Scientist: The target is a four-helix bundle copper-binding protein from Flavobacteriaceae.

Target sequence: MKKEALISILYKCVAKCYHCADACLEEPMDMSNCIRLNNVCATTCNALAEVLSTNFKETSGLINFCFFVCQQCEKECEQHTNNHCQVCAQACKECANACQEYLQEHD

Starting nanobody, numbered sequentially along the chain: QVQLQESGGGLVQPGGSLRLSCAASGSTFFMYIKGWYRQAPGKQREPVAISISSRSINYAEPVKGRFTISRDNAQNKVYLQMNSLKPEDTAVYYCWLGHPYRDEESWGQGTQVTVSS

Predicted complex (target, then binder):
Amino acid sequence: MKKEALISILYKCVAKCYHCADACLEEPMDMSNCIRLNNVCATTCNALAEVLSTNFKETSGLINFCFFVCQQCEKECEQHTNNHCQVCAQACKECANACQEYLQEHD
Amino acid sequence: QVQLQESGGGLVQPGGSLRLSCAASGSTFFMYIKGWYRQAPGKQREPVAISISSRSINYAEPVKGRFTISRDNAQNKVYLQMNSLKPEDTAVYYCWLGHPYRDEESWGQGTQVTVSS
């Protein structure tokens, strides 16, 4: 996988996670854990995308953490039937898979 | 969970070399911290080499320059190349994986390395 492809997937995940966190605020049930995980995931994906856009070499730790967070966010979101949660779970799954593929090829 | 199996131990003369291999089963090998520990008779188990990533590796002082840890992510394997072996290196060697974000670890069964004339 090319670095530019991973960056594109990360930014897509950022957008879906921030949207999901915001949409969860309008739900009548307690979505606190979903909101928190979506915000953590979005922040992490954004930070990784920015670092990958530089020539900084030591990125494997941040990619590994991003993989871990995306998996947790996917698991949390797929437990909810809300459309924004299911869309976010898909995006987090794709992002986690991209992080894993990139690490296995470059670490 | 992740199961580990070591191989490559044995008897070798001082100054010789051995390569230990550790085969990991499980889907998330790539994310774990990889390491080798050893336990000599009558001593506590001690770290020999710890690889946080391909670029972040710590060796115990007695083995620096002689031992090299490496990995093969495609085959889910961890290696320990041991050169210039000394009688003091005689121990059971254990493969180890540590989860970087949770209190979780896996140990192999151990493989005997004996350095003797």

Colleague: All structures and binding outcomes here are computed predictions, not measurements.

Scientist: What does R102E do in the binder's CDR3?

Colleague: It is predicted to be tolerated, ranking about level with the parent sequence, which stays unchanged. Arginine lies against target Phe68 and hydrogen-bonds to Gln72; glutamate keeps only the Phe68 contact. Binder Tyr101 also loses a hydrogen bond to target Asn64, so neither bond seems essential.

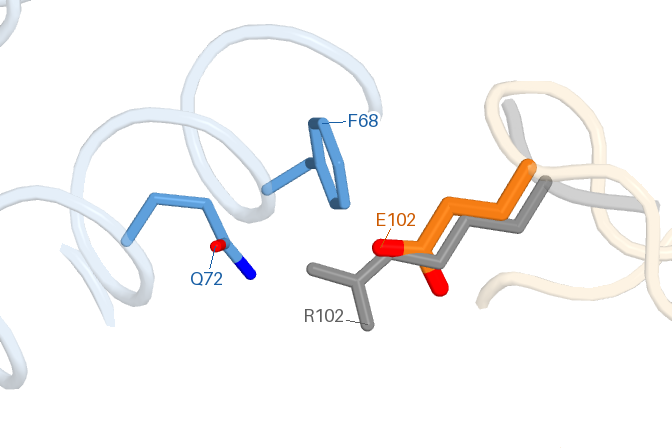
R102E beside target Phe68 and Gln72, with the old side chain gray, the new one orange and target residues blue. In every panel, a dashed line is a polar contact in that particular model; the text counts only contacts that most of the models share.

Scientist: What about M31L in CDR1 with Y101I in CDR3?

Colleague: Predicted affinity decreases sharply. In the parent sequence, Met31 touches target Phe67 and Phe68 and bonds to Asn64 through its backbone. Tyr101 rests on target Asn64, Phe65 and Phe68, hydrogen-bonding to Asn64 and the Phe65 backbone. The variant cannot be placed reliably on the target, and either replacement could be responsible.

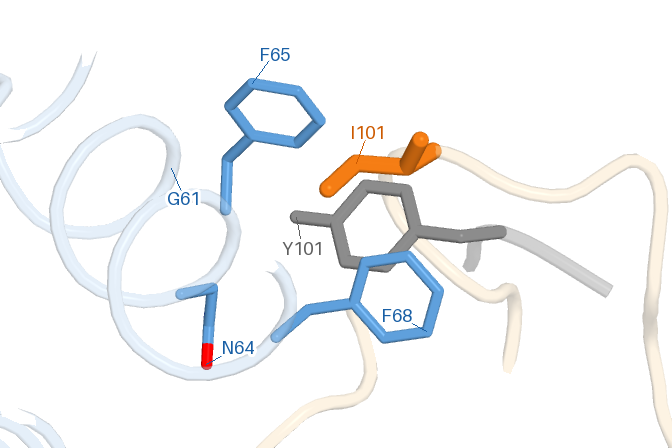
Y101I with target Gly61, Asn64, Phe65 and Phe68.

Scientist: And Y101L on its own?

Colleague: That ranks far worse too, again without a dependable binding position. Leucine is hydrophobic but lacks tyrosine's flat ring and hydroxyl. I infer that this spot needs aromatic packing, hydrogen bonding or both.

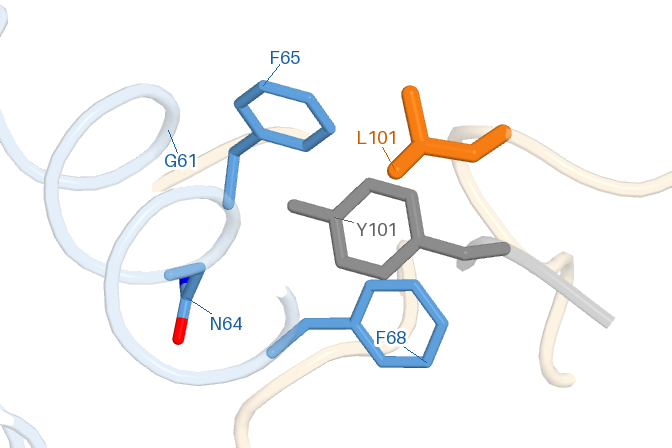
Y101L with target Gly61, Asn64, Phe65 and Phe68.

Scientist: How does M31Y fare with I52E in CDR2?

Colleague: The pair is predicted to be severely damaging, and the complex becomes uncertain. Ile52 has no consistent contact with the target, whereas Met31 fits against its Phe67 and Phe68. A rigid ring may not fit where flexible methionine does, though this variant cannot separate the replacements.

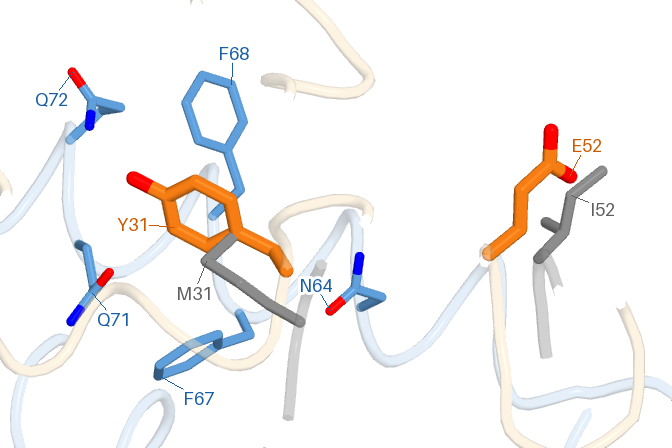
M31Y and I52E, with target Asn64, Phe67, Phe68, Gln71 and Gln72.

Scientist: What happens with T28L in CDR1 and N58D in CDR2?

Colleague: Predicted affinity increases, and this becomes the parent sequence. Thr28 has no stable contact, but leucine reaches target Phe67, plausibly covering more of that hydrophobic ring. Binder position 58 stays clear of the target either way, and Tyr101 loses its hydrogen bond to target Asn64. The leucine offers the visible explanation, but the gain belongs to the pair.

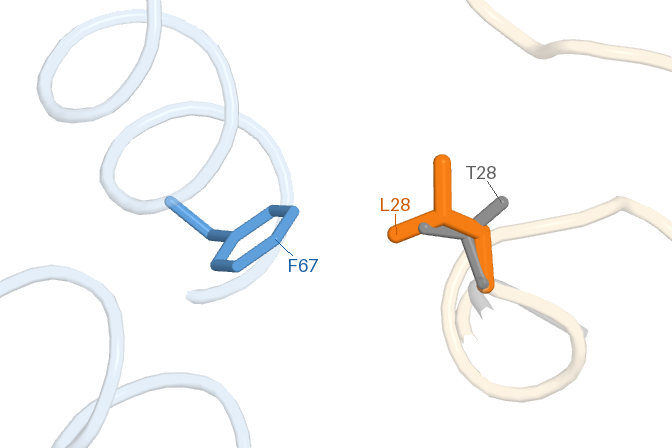
T28L beside target Phe67.

Scientist: Suppose I52E and R102E go in together.

Colleague: Computed binding goes up, and both are carried forward. Position 52 makes no lasting contact before or after, while position 102 keeps target Phe68 and gives up the bond to Gln72. Those contacts don't explain the gain. R102E alone is neutral in the starting sequence, which hints at Glu52 or the combination, but the background differs.

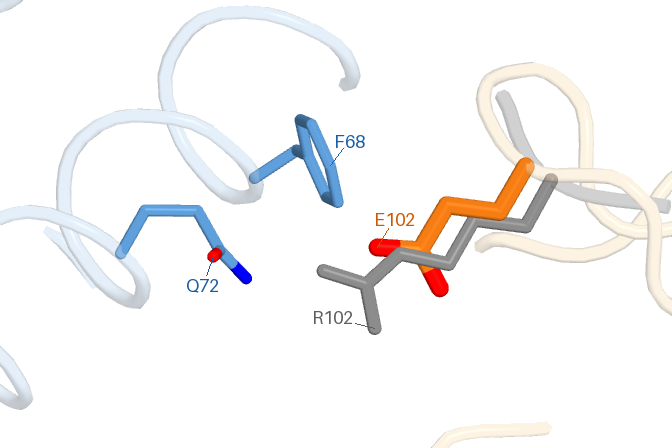
R102E with target Phe68 and Gln72.

Scientist: What about two tyrosines, F30Y in CDR1 and S54Y in CDR2?

Colleague: They are predicted to weaken binding greatly, leaving no trustworthy arrangement of the complex. Phe30 nestles among target Phe67, Gln100, Leu103 and Gln104, and Ser54 hydrogen-bonds to target Asp107 through both backbone and side chain. An added hydroxyl might be unwelcome at the first site, or a bulky ring at the second.

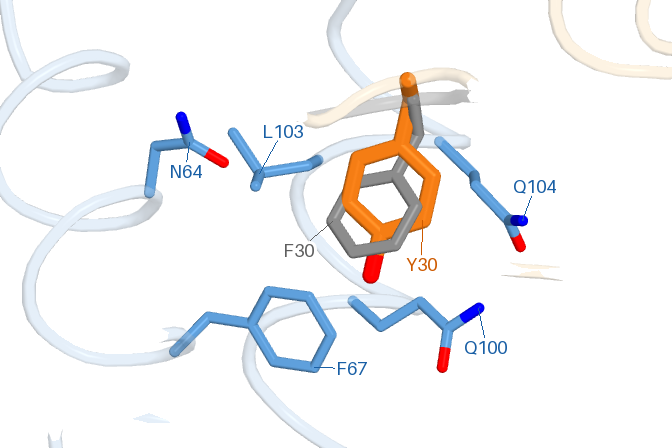
F30Y among target Asn64, Phe67, Gln100, Leu103 and Gln104.

Scientist: And F30H combined with P100N in CDR3?

Colleague: This variant ranks far below the parent sequence and has no reliable placement. Histidine puts a smaller, polar ring where phenylalanine meets target Phe67 and Leu103. Binder Pro100 only grazes target Asn64, but its rigid backbone may shape CDR3. Either loss could matter.

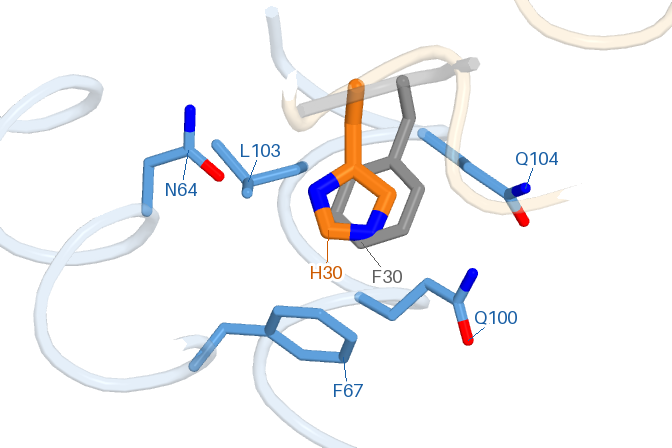
F30H among target Asn64, Phe67, Gln100, Leu103 and Gln104.

Scientist: What does S53N do in CDR2?

Colleague: Computed binding is essentially unchanged, and the parent sequence keeps serine. Ser53 just brushes target Ser60 and Asp107, while the longer asparagine settles against Ser60. There appears to be room here, but filling it this way brings no clear benefit.

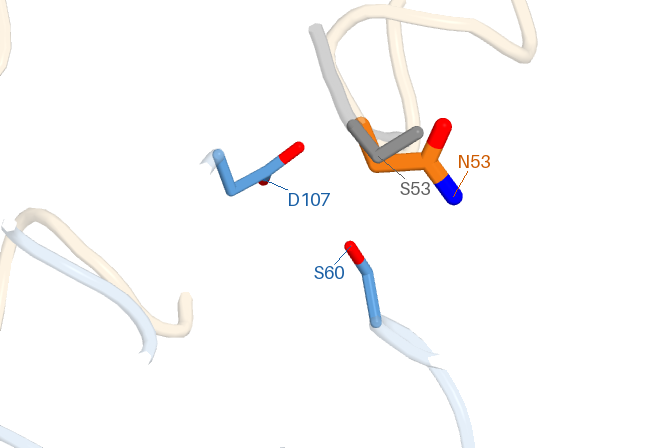
S53N with target Ser60 and Asp107.

Scientist: How about G98K in CDR3?

Colleague: It is predicted to be advantageous and joins the parent sequence. Neither glycine nor lysine stays in contact with the target, so the effect is probably indirect. Replacing glycine could stiffen the loop, or the positive charge could complement nearby acidic residues, but the contacts establish neither.

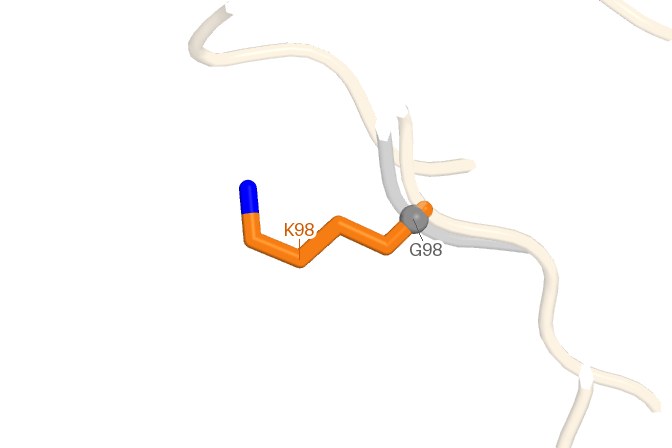
G98K, with no target residue close enough to be drawn.

Scientist: What comes of L28E with R55E in CDR2?

Colleague: Predicted affinity decreases. In the current parent sequence, binder Arg55 lies against target Glu58 and forms a salt bridge with it; glutamate instead puts two negative charges close together. Binder Glu28 still touches target Phe67 and adds a hydrogen bond to Gln71. Repulsion is a plausible cause, although a charge beside Phe67 may cost something too.

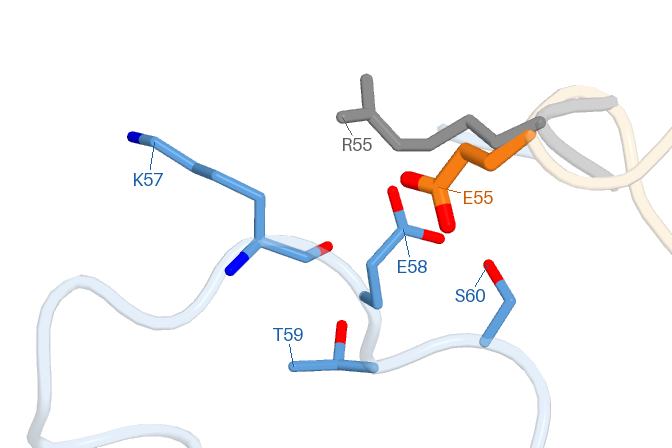
R55E with target Lys57, Glu58, Thr59 and Ser60.

Scientist: And S54N by itself?

Colleague: It ranks worse. Asparagine still touches target Asp107, but serine's hydrogen bonds give way to one with that residue's backbone. Binder Asn73, in the framework, also loses its contact with target Gln104 and its bond to the Asp107 backbone. Even a modestly larger side chain seems to upset this polar network.

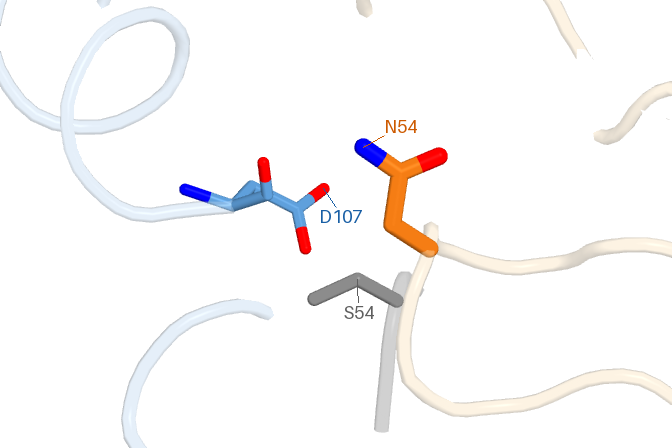
S54N beside target Asp107.

Scientist: What about S27T in CDR1 with E102H?

Colleague: Computed binding goes down steeply. Ser27 only skims target Gln100, and threonine has no persistent contact. Histidine lies against target Phe68, as glutamate does. These small differences don't account for so large a drop, and neither replacement can be singled out.

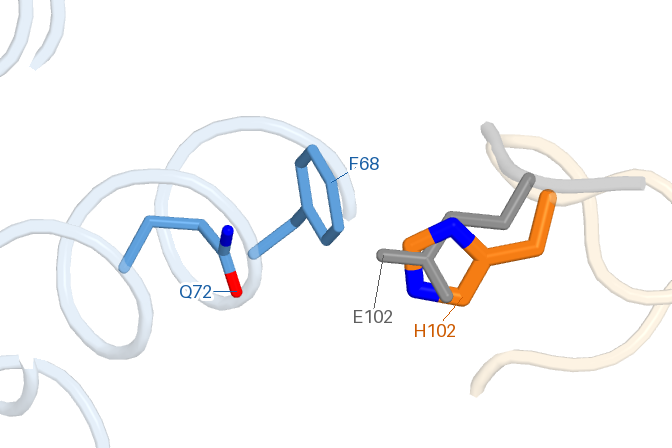
E102H with target Phe68 and Gln72.

Scientist: How does P100I fare?

Colleague: It is predicted to be highly damaging, with no convincing bound position. Since proline makes only glancing contact with target Asn64, its value is probably structural. It sits between binder His99 and Tyr101 and may hold both toward target Phe68. That would also fit the result for the pair containing P100N.

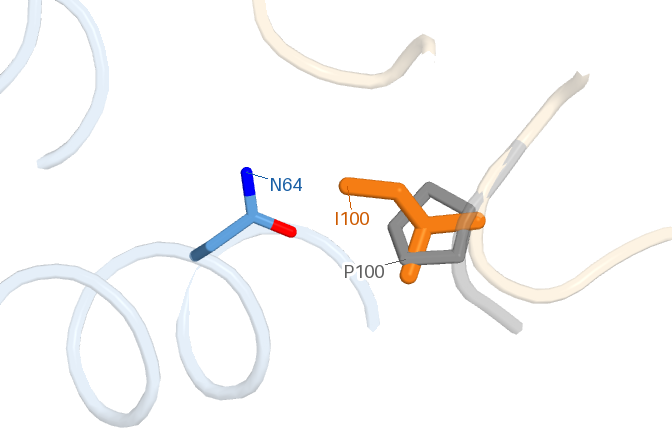
P100I beside target Asn64.

Scientist: What happens when F30W accompanies Y101Q?

Colleague: Predicted affinity decreases drastically, and the nanobody's position is unresolved. Tryptophan may crowd the space beside target Phe67 and Leu103. Glutamine removes the ring that covers target Asn64, Phe65 and Phe68, where Tyr101 now also bonds to the Gly61 and Phe65 backbones. Given Y101L, losing tyrosine might suffice, so this says little about tryptophan alone.

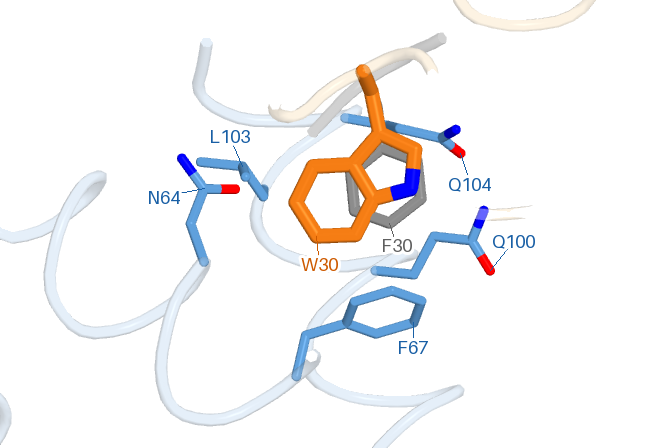
F30W among target Asn64, Phe67, Gln100, Leu103 and Gln104.

Scientist: And K98G together with E102L?

Colleague: That ranks below the parent sequence. Position 98 remains out of contact, and leucine touches target Phe68 just as glutamate does. Undoing the favorable G98K replacement could explain the decline, leaving leucine's own effect unclear.

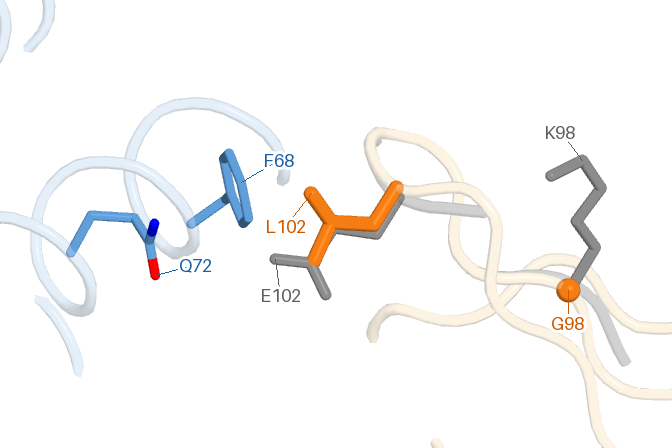
E102L and K98G, with target Phe68 and Gln72.

Scientist: What does H99N do in CDR3?

Colleague: It is predicted to weaken binding. Histidine rests on target Phe68, while asparagine no longer holds any contact. Both can form hydrogen bonds, so the ring's reach and flat surface are probably what count.

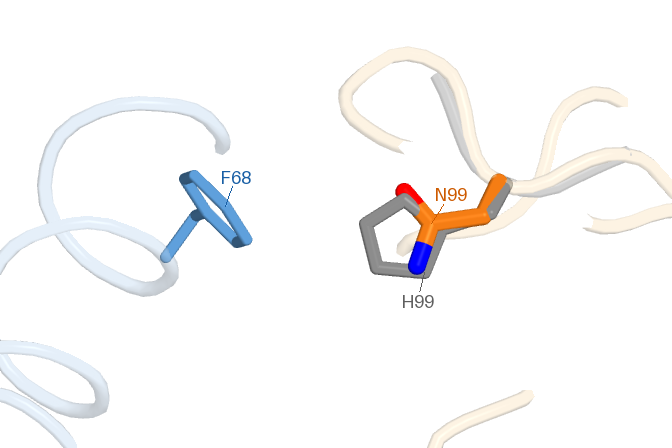
H99N beside target Phe68.

Scientist: How about F30L alone?

Colleague: Computed binding goes down. Leucine keeps target Gln100, Leu103 and Gln104 but loses Phe67, as does binder Leu28. Binder Met31 gains contact with target Asn64, and Asn73 trades its packing on target Gln104 for a backbone hydrogen bond, without making up the loss. The phenyl ring seems to help seat CDR1 against Phe67.

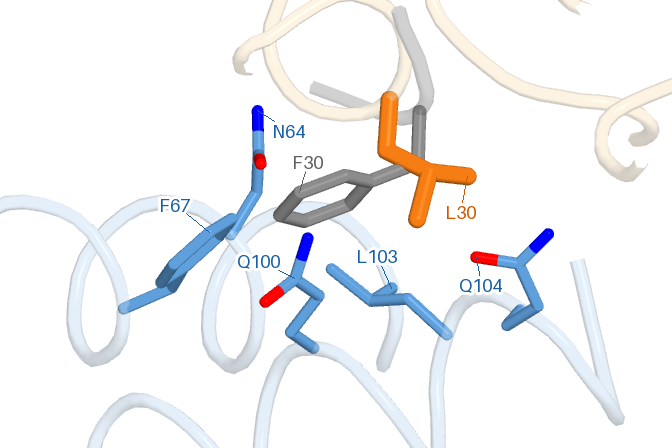
F30L among target Asn64, Phe67, Gln100, Leu103 and Gln104.

Scientist: And L28T with E102L?

Colleague: The pair is predicted to be damaging. Thr28 and Leu102 still touch target Phe67 and Phe68, respectively. Farther away, binder Arg55 loses its packing and salt bridge with target Glu58, and Asn73 loses its bond to the target's Asp107 backbone. The nanobody may shift slightly, though either replacement could cause that.

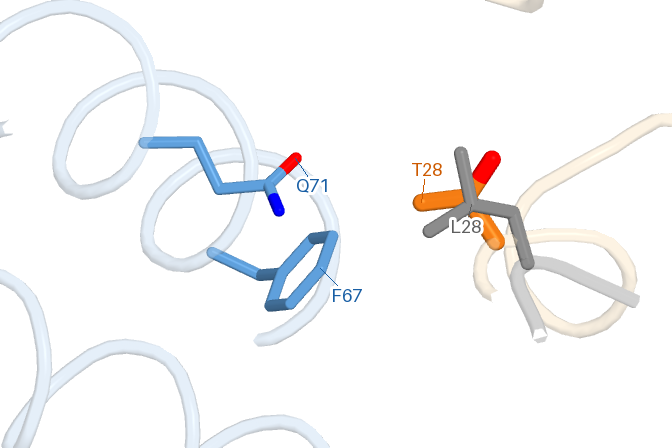
L28T with target Phe67 and Gln71.

Scientist: Which design comes out best overall?

Colleague: The one carrying T28L, I52E, N58D, G98K and R102E. It ranks far better than the start, and its interface is predicted with confidence.

Final sequence: QVQLQESGGGLVQPGGSLRLSCAASGSLFFMYIKGWYRQAPGKQREPVAISESSRSIDYAEPVKGRFTISRDNAQNKVYLQMNSLKPEDTAVYYCWLKHPYEDEESWGQGTQVTVSS

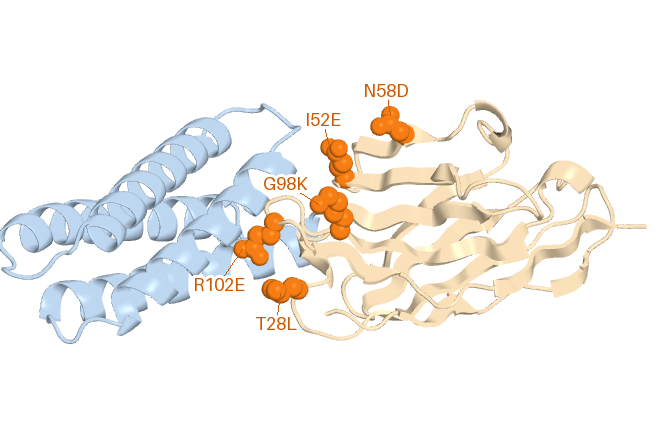
The final complex, with the target pale blue, the binder pale orange and side chains that differ from the start as orange spheres.

Scientist: So what does this target want from a binder?

Colleague: The predictions favor covering its helical Phe65, Phe67 and Phe68 with well-fitted rings and hydrophobic side chains. On the binder, that means phenylalanine at 30, tyrosine at 101 and histidine at 99, with proline at 100 probably shaping the loop. Leucine at 28 and methionine at 31 add to that cover, though neither is replaced alone.

Around the target's acidic loop residues, the predictions favor polar partners: a small serine at binder position 54 and framework Arg71 and Asn73 for Asp107, and a positive Arg55 for Glu58. Binder Lys98 helps without direct contact, while Glu52, Asp58 and Glu102 have support only as members of pairs.

They argue against removing the rings at binder positions 30, 99 and 101, replacing Pro100 or enlarging Ser54, and probably against a negative charge facing target Glu58.